Designing a minibinder against a DUF86 domain-containing protein from Rothia

The starting design is a 64-residue minibinder with two helices. Its first helix lies along a largely hydrophobic stretch of the target, edged by acidic residues, while the second reaches neighbouring loops and the end of a target helix.

Target sequence: MSRPIELRLMDIQEAIDSCFRYQKYLEVSDTQEMALDAILRNLAIIGEAVNHLPKALKDQAPEVEWRAIVGLRNFLVHQYFSVSAEEIQDILNEDLKSLRATVENFINIGGRVEPDGARFLRELSMQEDITHDDENLSLDKPAE

Starting design: PPRPSAWARAYMRKLEEALERLRRKLENGDGGEETRREIRRVEEMIREFIPILEEIYRIAAAQQ

A model of the two together, with the target as the first chain:
Amino acid sequence: MSRPIELRLMDIQEAIDSCFRYQKYLEVSDTQEMALDAILRNLAIIGEAVNHLPKALKDQAPEVEWRAIVGLRNFLVHQYFSVSAEEIQDILNEDLKSLRATVENFINIGGRVEPDGARFLRELSMQEDITHDDENLSLDKPAE
Amino acid sequence: PPRPSAWARAYMRKLEEALERLRRKLENGDGGEETRREIRRVEEMIREFIPILEEIYRIAAAQQ
């Protein structure tokens, strides 16, 4: 059965924090490849969790480009595509802090601030699978 | 005016790279009807994404 929305939101926060922990190693040649792999894996975790968030929740923060986050994940999990260190630095420097703040706001609404907020997240979890799953792009078919 | 997020720029680059790869596959004689279908799907994904970016720009401008 589906993972609760609150736990998926926490997965996103943890993955963002991991990206920031590895970021400094991208600038060191001896550790760059390992840091790139670790960050790419965490970006894929973010996209997976976002893909499972209800549309109604994502609609509360329409300024976040949710489709791009999920869409990029579909490329990250396939061996034919990678994201450059420069592209990763751009995501970390420009977008991850605001995403983390948005996710924290969702958690606070559902956790303890308003009784309607807790009800809101519970009602959204009844729609745990989203209807706009675009991850079926066949570009990732292996030659076998 | 604000520009697309780094997420959106990376996603668009990957869509364009996928399209270029598939087109080269056909040009080299390595692809068939499935490859043509994949090209149409990627083109559709690009066409669908452009209006989403325009809406995000409109929202960001209104919040200034």

All structures and binding effects described here are computed, and none has been measured. Each mutant is made from, and compared with, the best design so far, called the template. Changes always name binder residues.

1. Q63, at the end of helix 2, has no steady contact with the target. If we make Q63M, do we lose affinity? No, predicted affinity is kept. Methionine finds no lasting partner either, and the template stays.

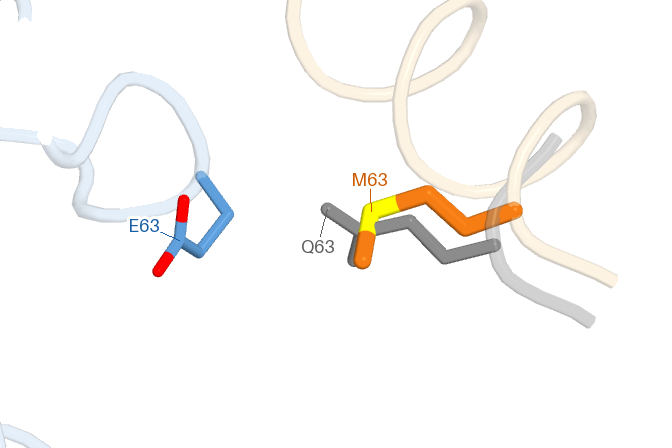
Q63M near target E63, with the old side chain gray, the new one orange and target residues blue. Throughout, dashed lines are the polar contacts of just the one model drawn; a bond that most other predictions lack is treated as absent in the text.

2. A60, in helix 2, also lacks a steady contact. What is the expected binding outcome of A60R? Probably improved binding. Arginine lies against target E63 and E65, hydrogen-bonding to the backbone of E63 and forming a salt bridge with E65. Its length and positive charge appear to suit this acidic loop. A60R enters the template.

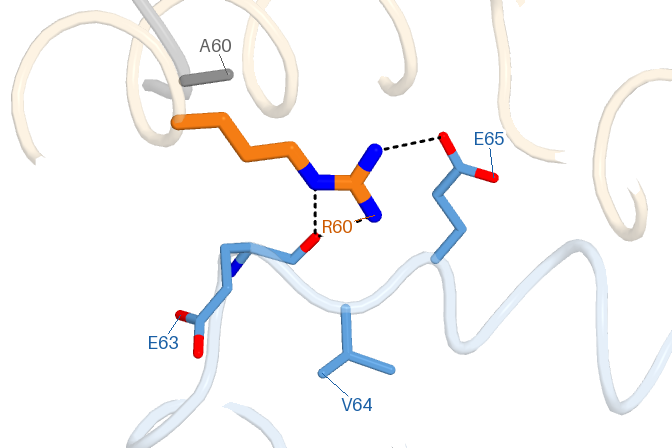
A60R with target E63, V64 and E65.

3. F49, in helix 2, rests against target R67 and A68. Does F49V improve, impair or maintain binding? It likely impairs it. Valine only grazes R67 and no longer reaches A68, so it seems too short to replace the ring. We keep F49.

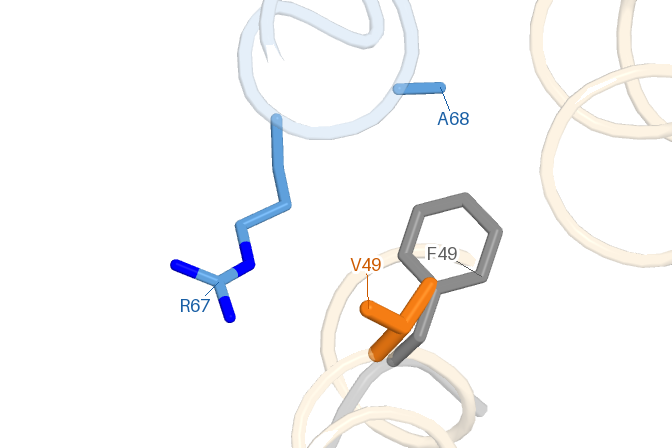
F49V with target R67 and A68.

4. Y11, in helix 1, covers target A68, G71 and F75, while L53, in helix 2, touches target E65. Does Y11N/L53Y help, hurt or make no difference? It is predicted to hurt badly, and the mutant has no reliable placement on the target. Losing a ring from a hydrophobic patch could explain this, but so could crowding by Y53. Neither change is kept.

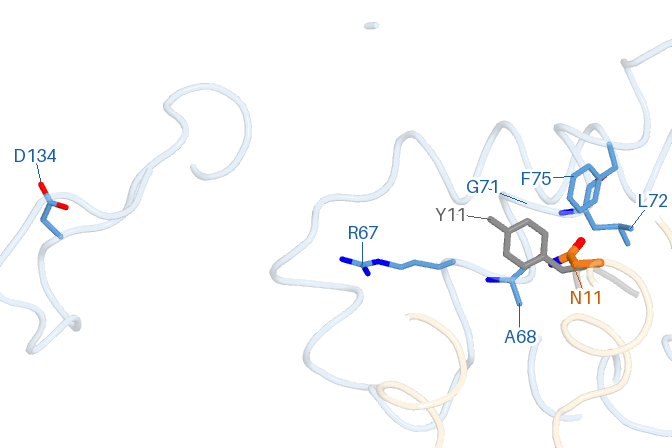
Y11N with target A68, G71, L72 and F75.

5. W7, in helix 1, sits among target L43, I69, L72, I91, D95 and L96, with a backbone hydrogen bond to D95. How does W7Y alter recognition of the target? Predicted recognition improves greatly. Tyrosine gives up L43, adds A68 and keeps the rest, while binder A6 gains contact with target E94. The smaller ring may let the helix seat better, though such similar contacts hardly explain the size of the gain. W7Y enters the template.

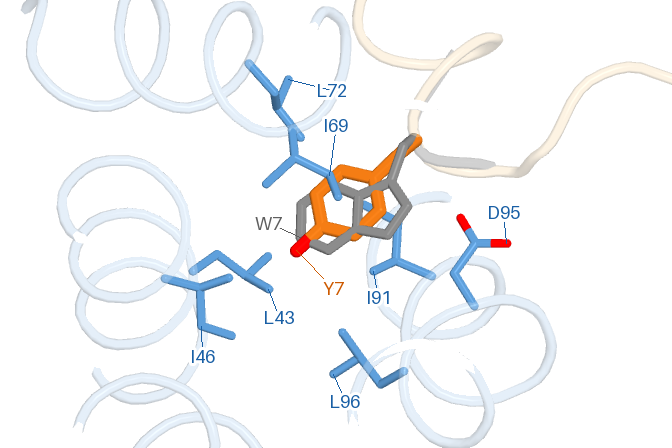
W7Y with target L43, I69, L72, I91, D95 and L96.

6. In helix 2, M45 touches target L137 and E48 forms a salt bridge with target R67. Is M45E/E48I a stronger binder than the template, or a weaker one? A stronger one, by prediction. E45 takes over the salt bridge, while I48 only brushes R67. The acid may be better placed a turn earlier, but this mutant cannot divide the credit. Both changes enter the template.

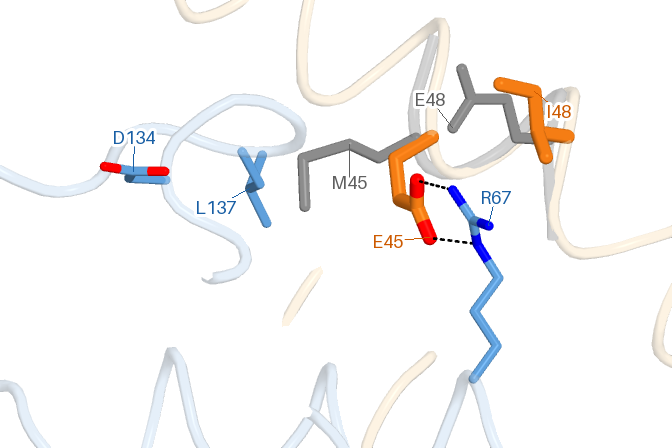
M45E/E48I with target R67, D134 and L137.

7. A6, at the start of helix 1, nestles against target D90, I91 and E94, and its backbone hydrogen-bonds to D95. If we make A6K, do we lose affinity? Yes, predicted affinity falls sharply, and the binding position becomes uncertain. Despite the nearby acids, there is probably no room for lysine. A6 stays.

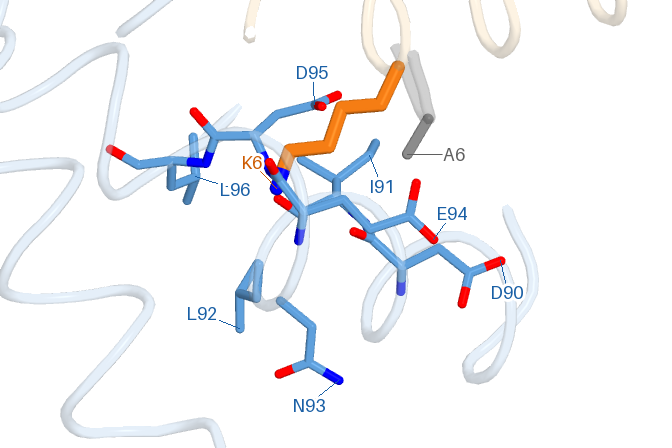
A6K, laid onto the template's pose, with target D90, I91, E94 and D95.

8. In the current template, binder Q63 touches target E63. What is the expected binding outcome of Q63M now? Probably unchanged binding. Methionine makes the same contact, suggesting that this peripheral spot does not need glutamine's amide. The template stays.

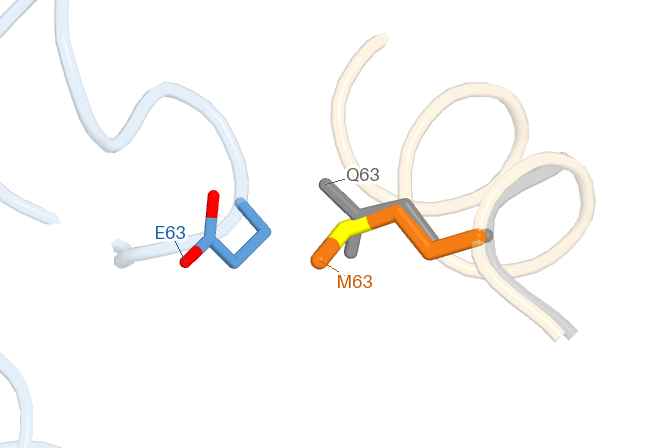
Q63M with target E63.

9. R41, in helix 2, only skims target L137 and S138. Does R41M improve, impair or maintain binding? It likely maintains it. Methionine settles against L137, while binder E38 loses touch with target S138. Contacts with this loop may be worth little, and we keep R41.

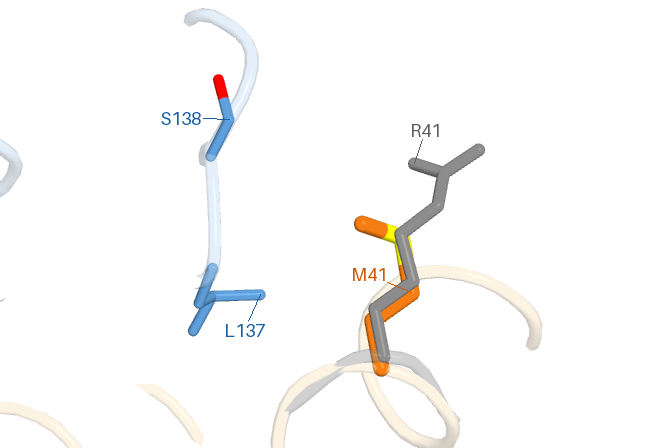
R41M with target L137 and S138.

10. A10, in helix 1, touches target L72. Is A10V helpful, harmful or neutral? It is predicted to be neutral. Valine keeps L72 and also reaches target E87 and I91. There seems to be room for it, but the added contact brings no clear benefit, so A10 stays.

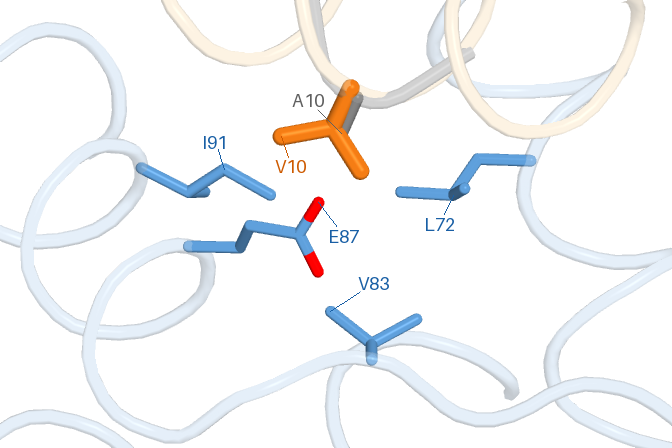
A10V with target L72, V83, E87 and I91.

11. Binder R41 still makes only glancing contact with target L137 and S138. How does R41E alter recognition? Predicted recognition is unchanged. Glutamate has no steady partner. With positive, hydrophobic and negative side chains faring alike, position 41 appears to contribute little. The template stays.

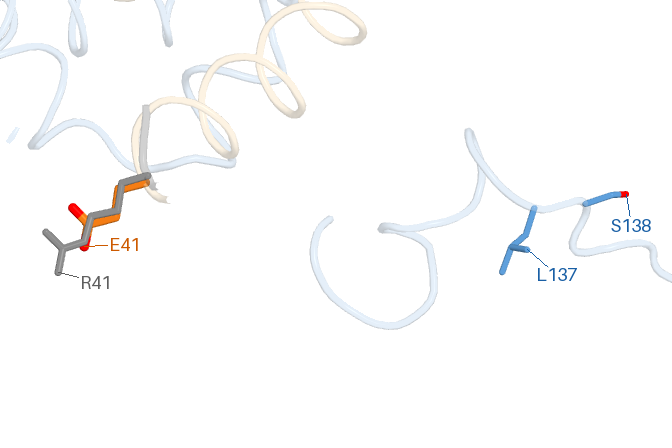
R41E with target L137 and S138.

12. E45, in helix 2, forms the salt bridge with target R67. Is E45M a stronger binder than the template, or a weaker one? It is predicted to be far weaker. Methionine lies against target D134 and L137, and with isoleucine at 48, neither position offers R67 an acid. This single change shows that E45 matters alongside I48, probably through its charge. We keep E45.

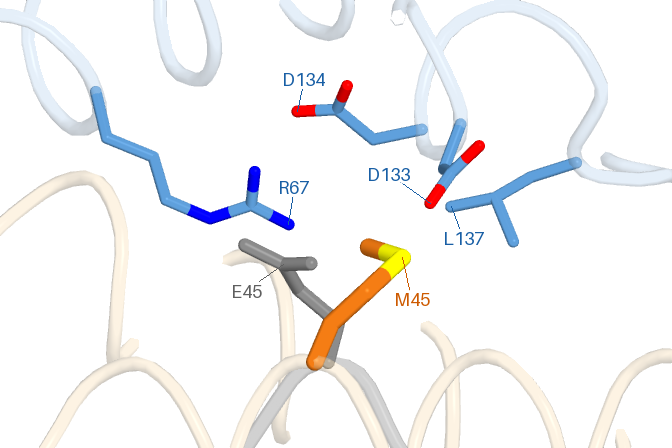
E45M with target R67, D134 and L137.

13. K14, in helix 1, touches target F75 and V83, hydrogen-bonds to the S82 backbone and forms a salt bridge with E87. Binder A18 meets target F75 and F81. If we make K14L/A18R, do we lose affinity? No, predicted affinity holds. Both new residues touch F75, and L14 also touches S82. Binder R13 picks up the hydrogen bond to S82, perhaps compensating for lysine's lost polar contacts. The template stays.

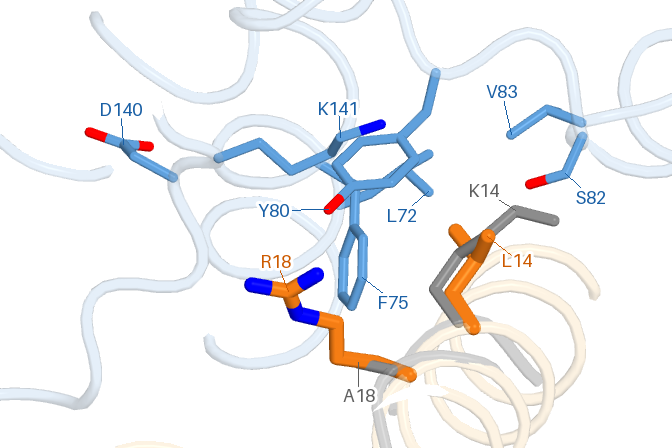
K14L/A18R with target F75, Y80, S82 and V83.

14. K25, late in helix 1, has no steady target contact. What is the expected binding outcome of K25R? Probably unchanged binding. Arginine keeps the charge and only brushes target K141, presumably too lightly to matter. K25 stays.

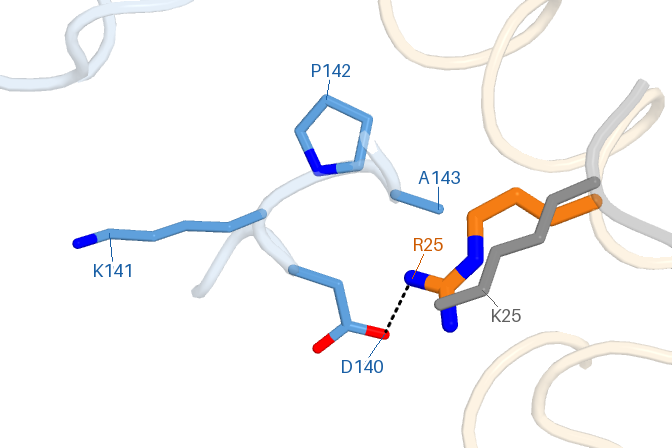
K25R with target D140, K141 and P142.

15. Binder A18 lies against target F75 and F81, and binder Q63 against target E63. Does A18R/Q63M improve, impair or maintain binding? It likely impairs it severely. The binder shifts, neither new residue holds a contact, and binder Y7 loses target A68. Since Q63M alone is neutral, suspicion falls on R18. Yet R18 is tolerated alongside L14, so the trouble may depend on context, perhaps repulsion from K14 a turn away. Neither change is kept.

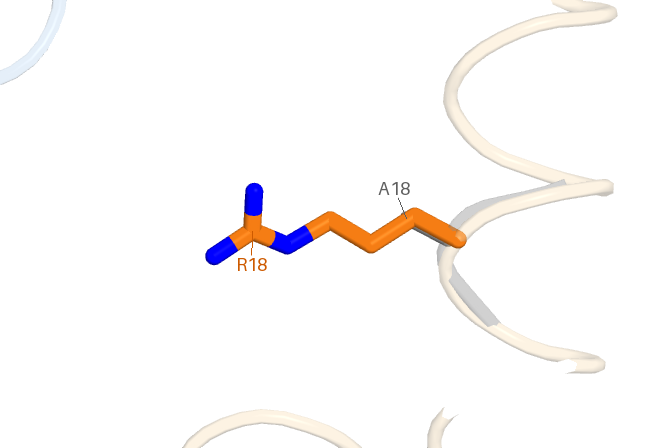
A18R, with the old binder laid onto the new pose and no target residue close enough to draw.

16. A8, in helix 1, grazes target E65 and A68, while K14 touches target F75 and V83 and bonds to S82 and E87. Does A8G/K14L help, hurt or make no difference? The prediction is neutral. Glycine grazes the same residues, and leucine rests on target F75 and F81. Binder R13 again takes up the S82 hydrogen bond, which may be why lysine can be spared. The template stays.

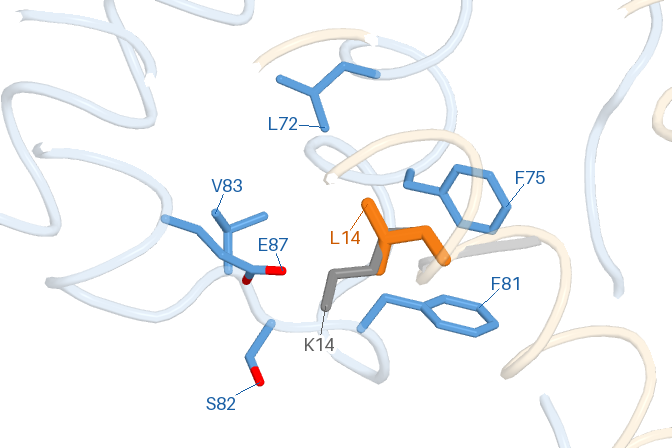
K14L with target F75, F81, S82 and E87.

17. Binder A10 touches target L72, and binder Q63 touches target E63. How does A10V/Q63M alter recognition? Predicted recognition stays about the same. Valine again adds target E87 and I91, and methionine keeps the E63 contact. These changes are neutral together as they are apart, and neither is kept.

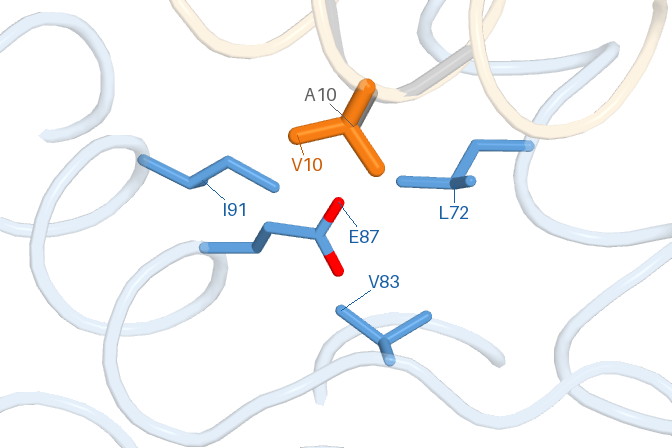
A10V with target L72, V83, E87 and I91.

18. Binder Q63 rests against the acidic target residue E63. Is Q63K a stronger binder than the template, or a weaker one? Neither, as it is predicted to bind equivalently. Lysine forms a salt bridge with E63, but at the helix tip, water may compete well enough to cancel the benefit. Q63 stays.

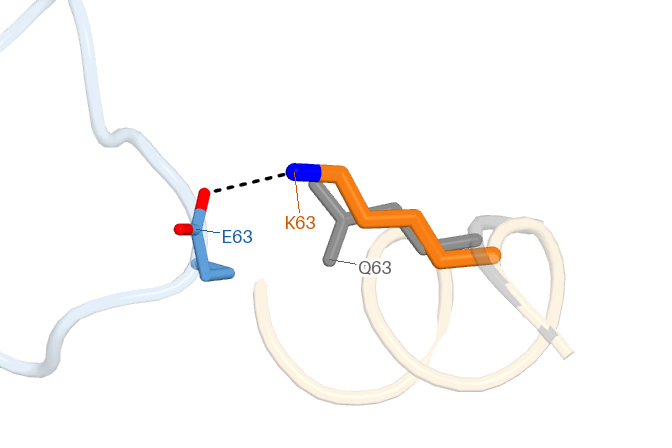
Q63K with target E63.

19. L15, in helix 1, leans on target F75. If we make L15Y, do we lose affinity? Yes, predicted affinity drops steeply, and no dependable bound arrangement emerges. The larger, rigid ring may crowd F75 or disturb the binder's own fold. We keep L15.

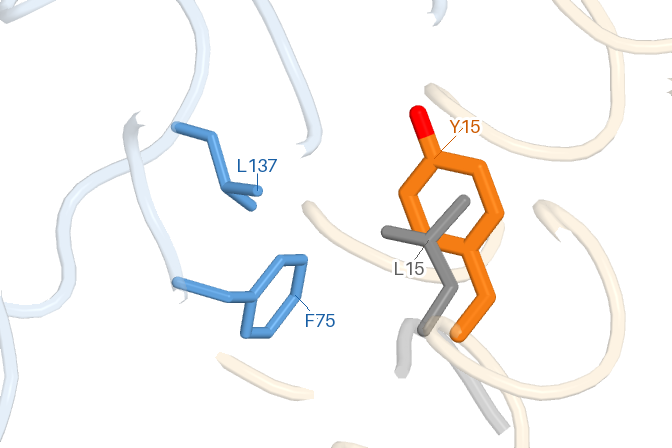
L15Y, laid onto the template's pose, with target F75 and L137.

The best design is the template reached with mutant 6, carrying W7Y/M45E/E48I/A60R. Its interface is modelled with confidence, and it is predicted to bind far better than the start.

Final design: PPRPSAYARAYMRKLEEALERLRRKLENGDGGEETRREIRRVEEEIRIFIPILEEIYRIRAAQQ

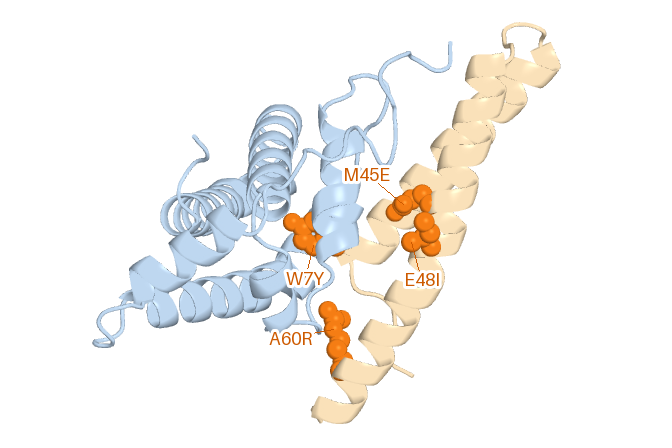
The final complex, with the target pale blue, the binder pale orange and side chains that differ from the start as orange spheres.

Against this target, the predictions favor a closely fitted first helix. They prefer tyrosine to tryptophan at binder position 7, among target I69, L72, I91 and L96, with small A6 beside it and both backbones bonded to target D95. Binder Y11, L15 and A18 cover target F75. Binder R3, R9 and R13 pair with target D90, E94 and E87, although they are never varied.

On helix 2, the predictions favor an acid at 45 for target R67, a large side chain such as phenylalanine at 49 over target R67 and A68, and arginine at 60 by the target's acidic loop, where its hydrogen bond to the E63 backbone persists. Binder positions 10, 25, 41 and 63 accept the single changes tried, without gain.

The predictions argue against lysine at 6, tyrosine at 15, valine at 49 and leaving target R67 without an acidic partner. They also disfavor Y11N/L53Y as a pair and, more tentatively, arginine at 18 while K14 remains.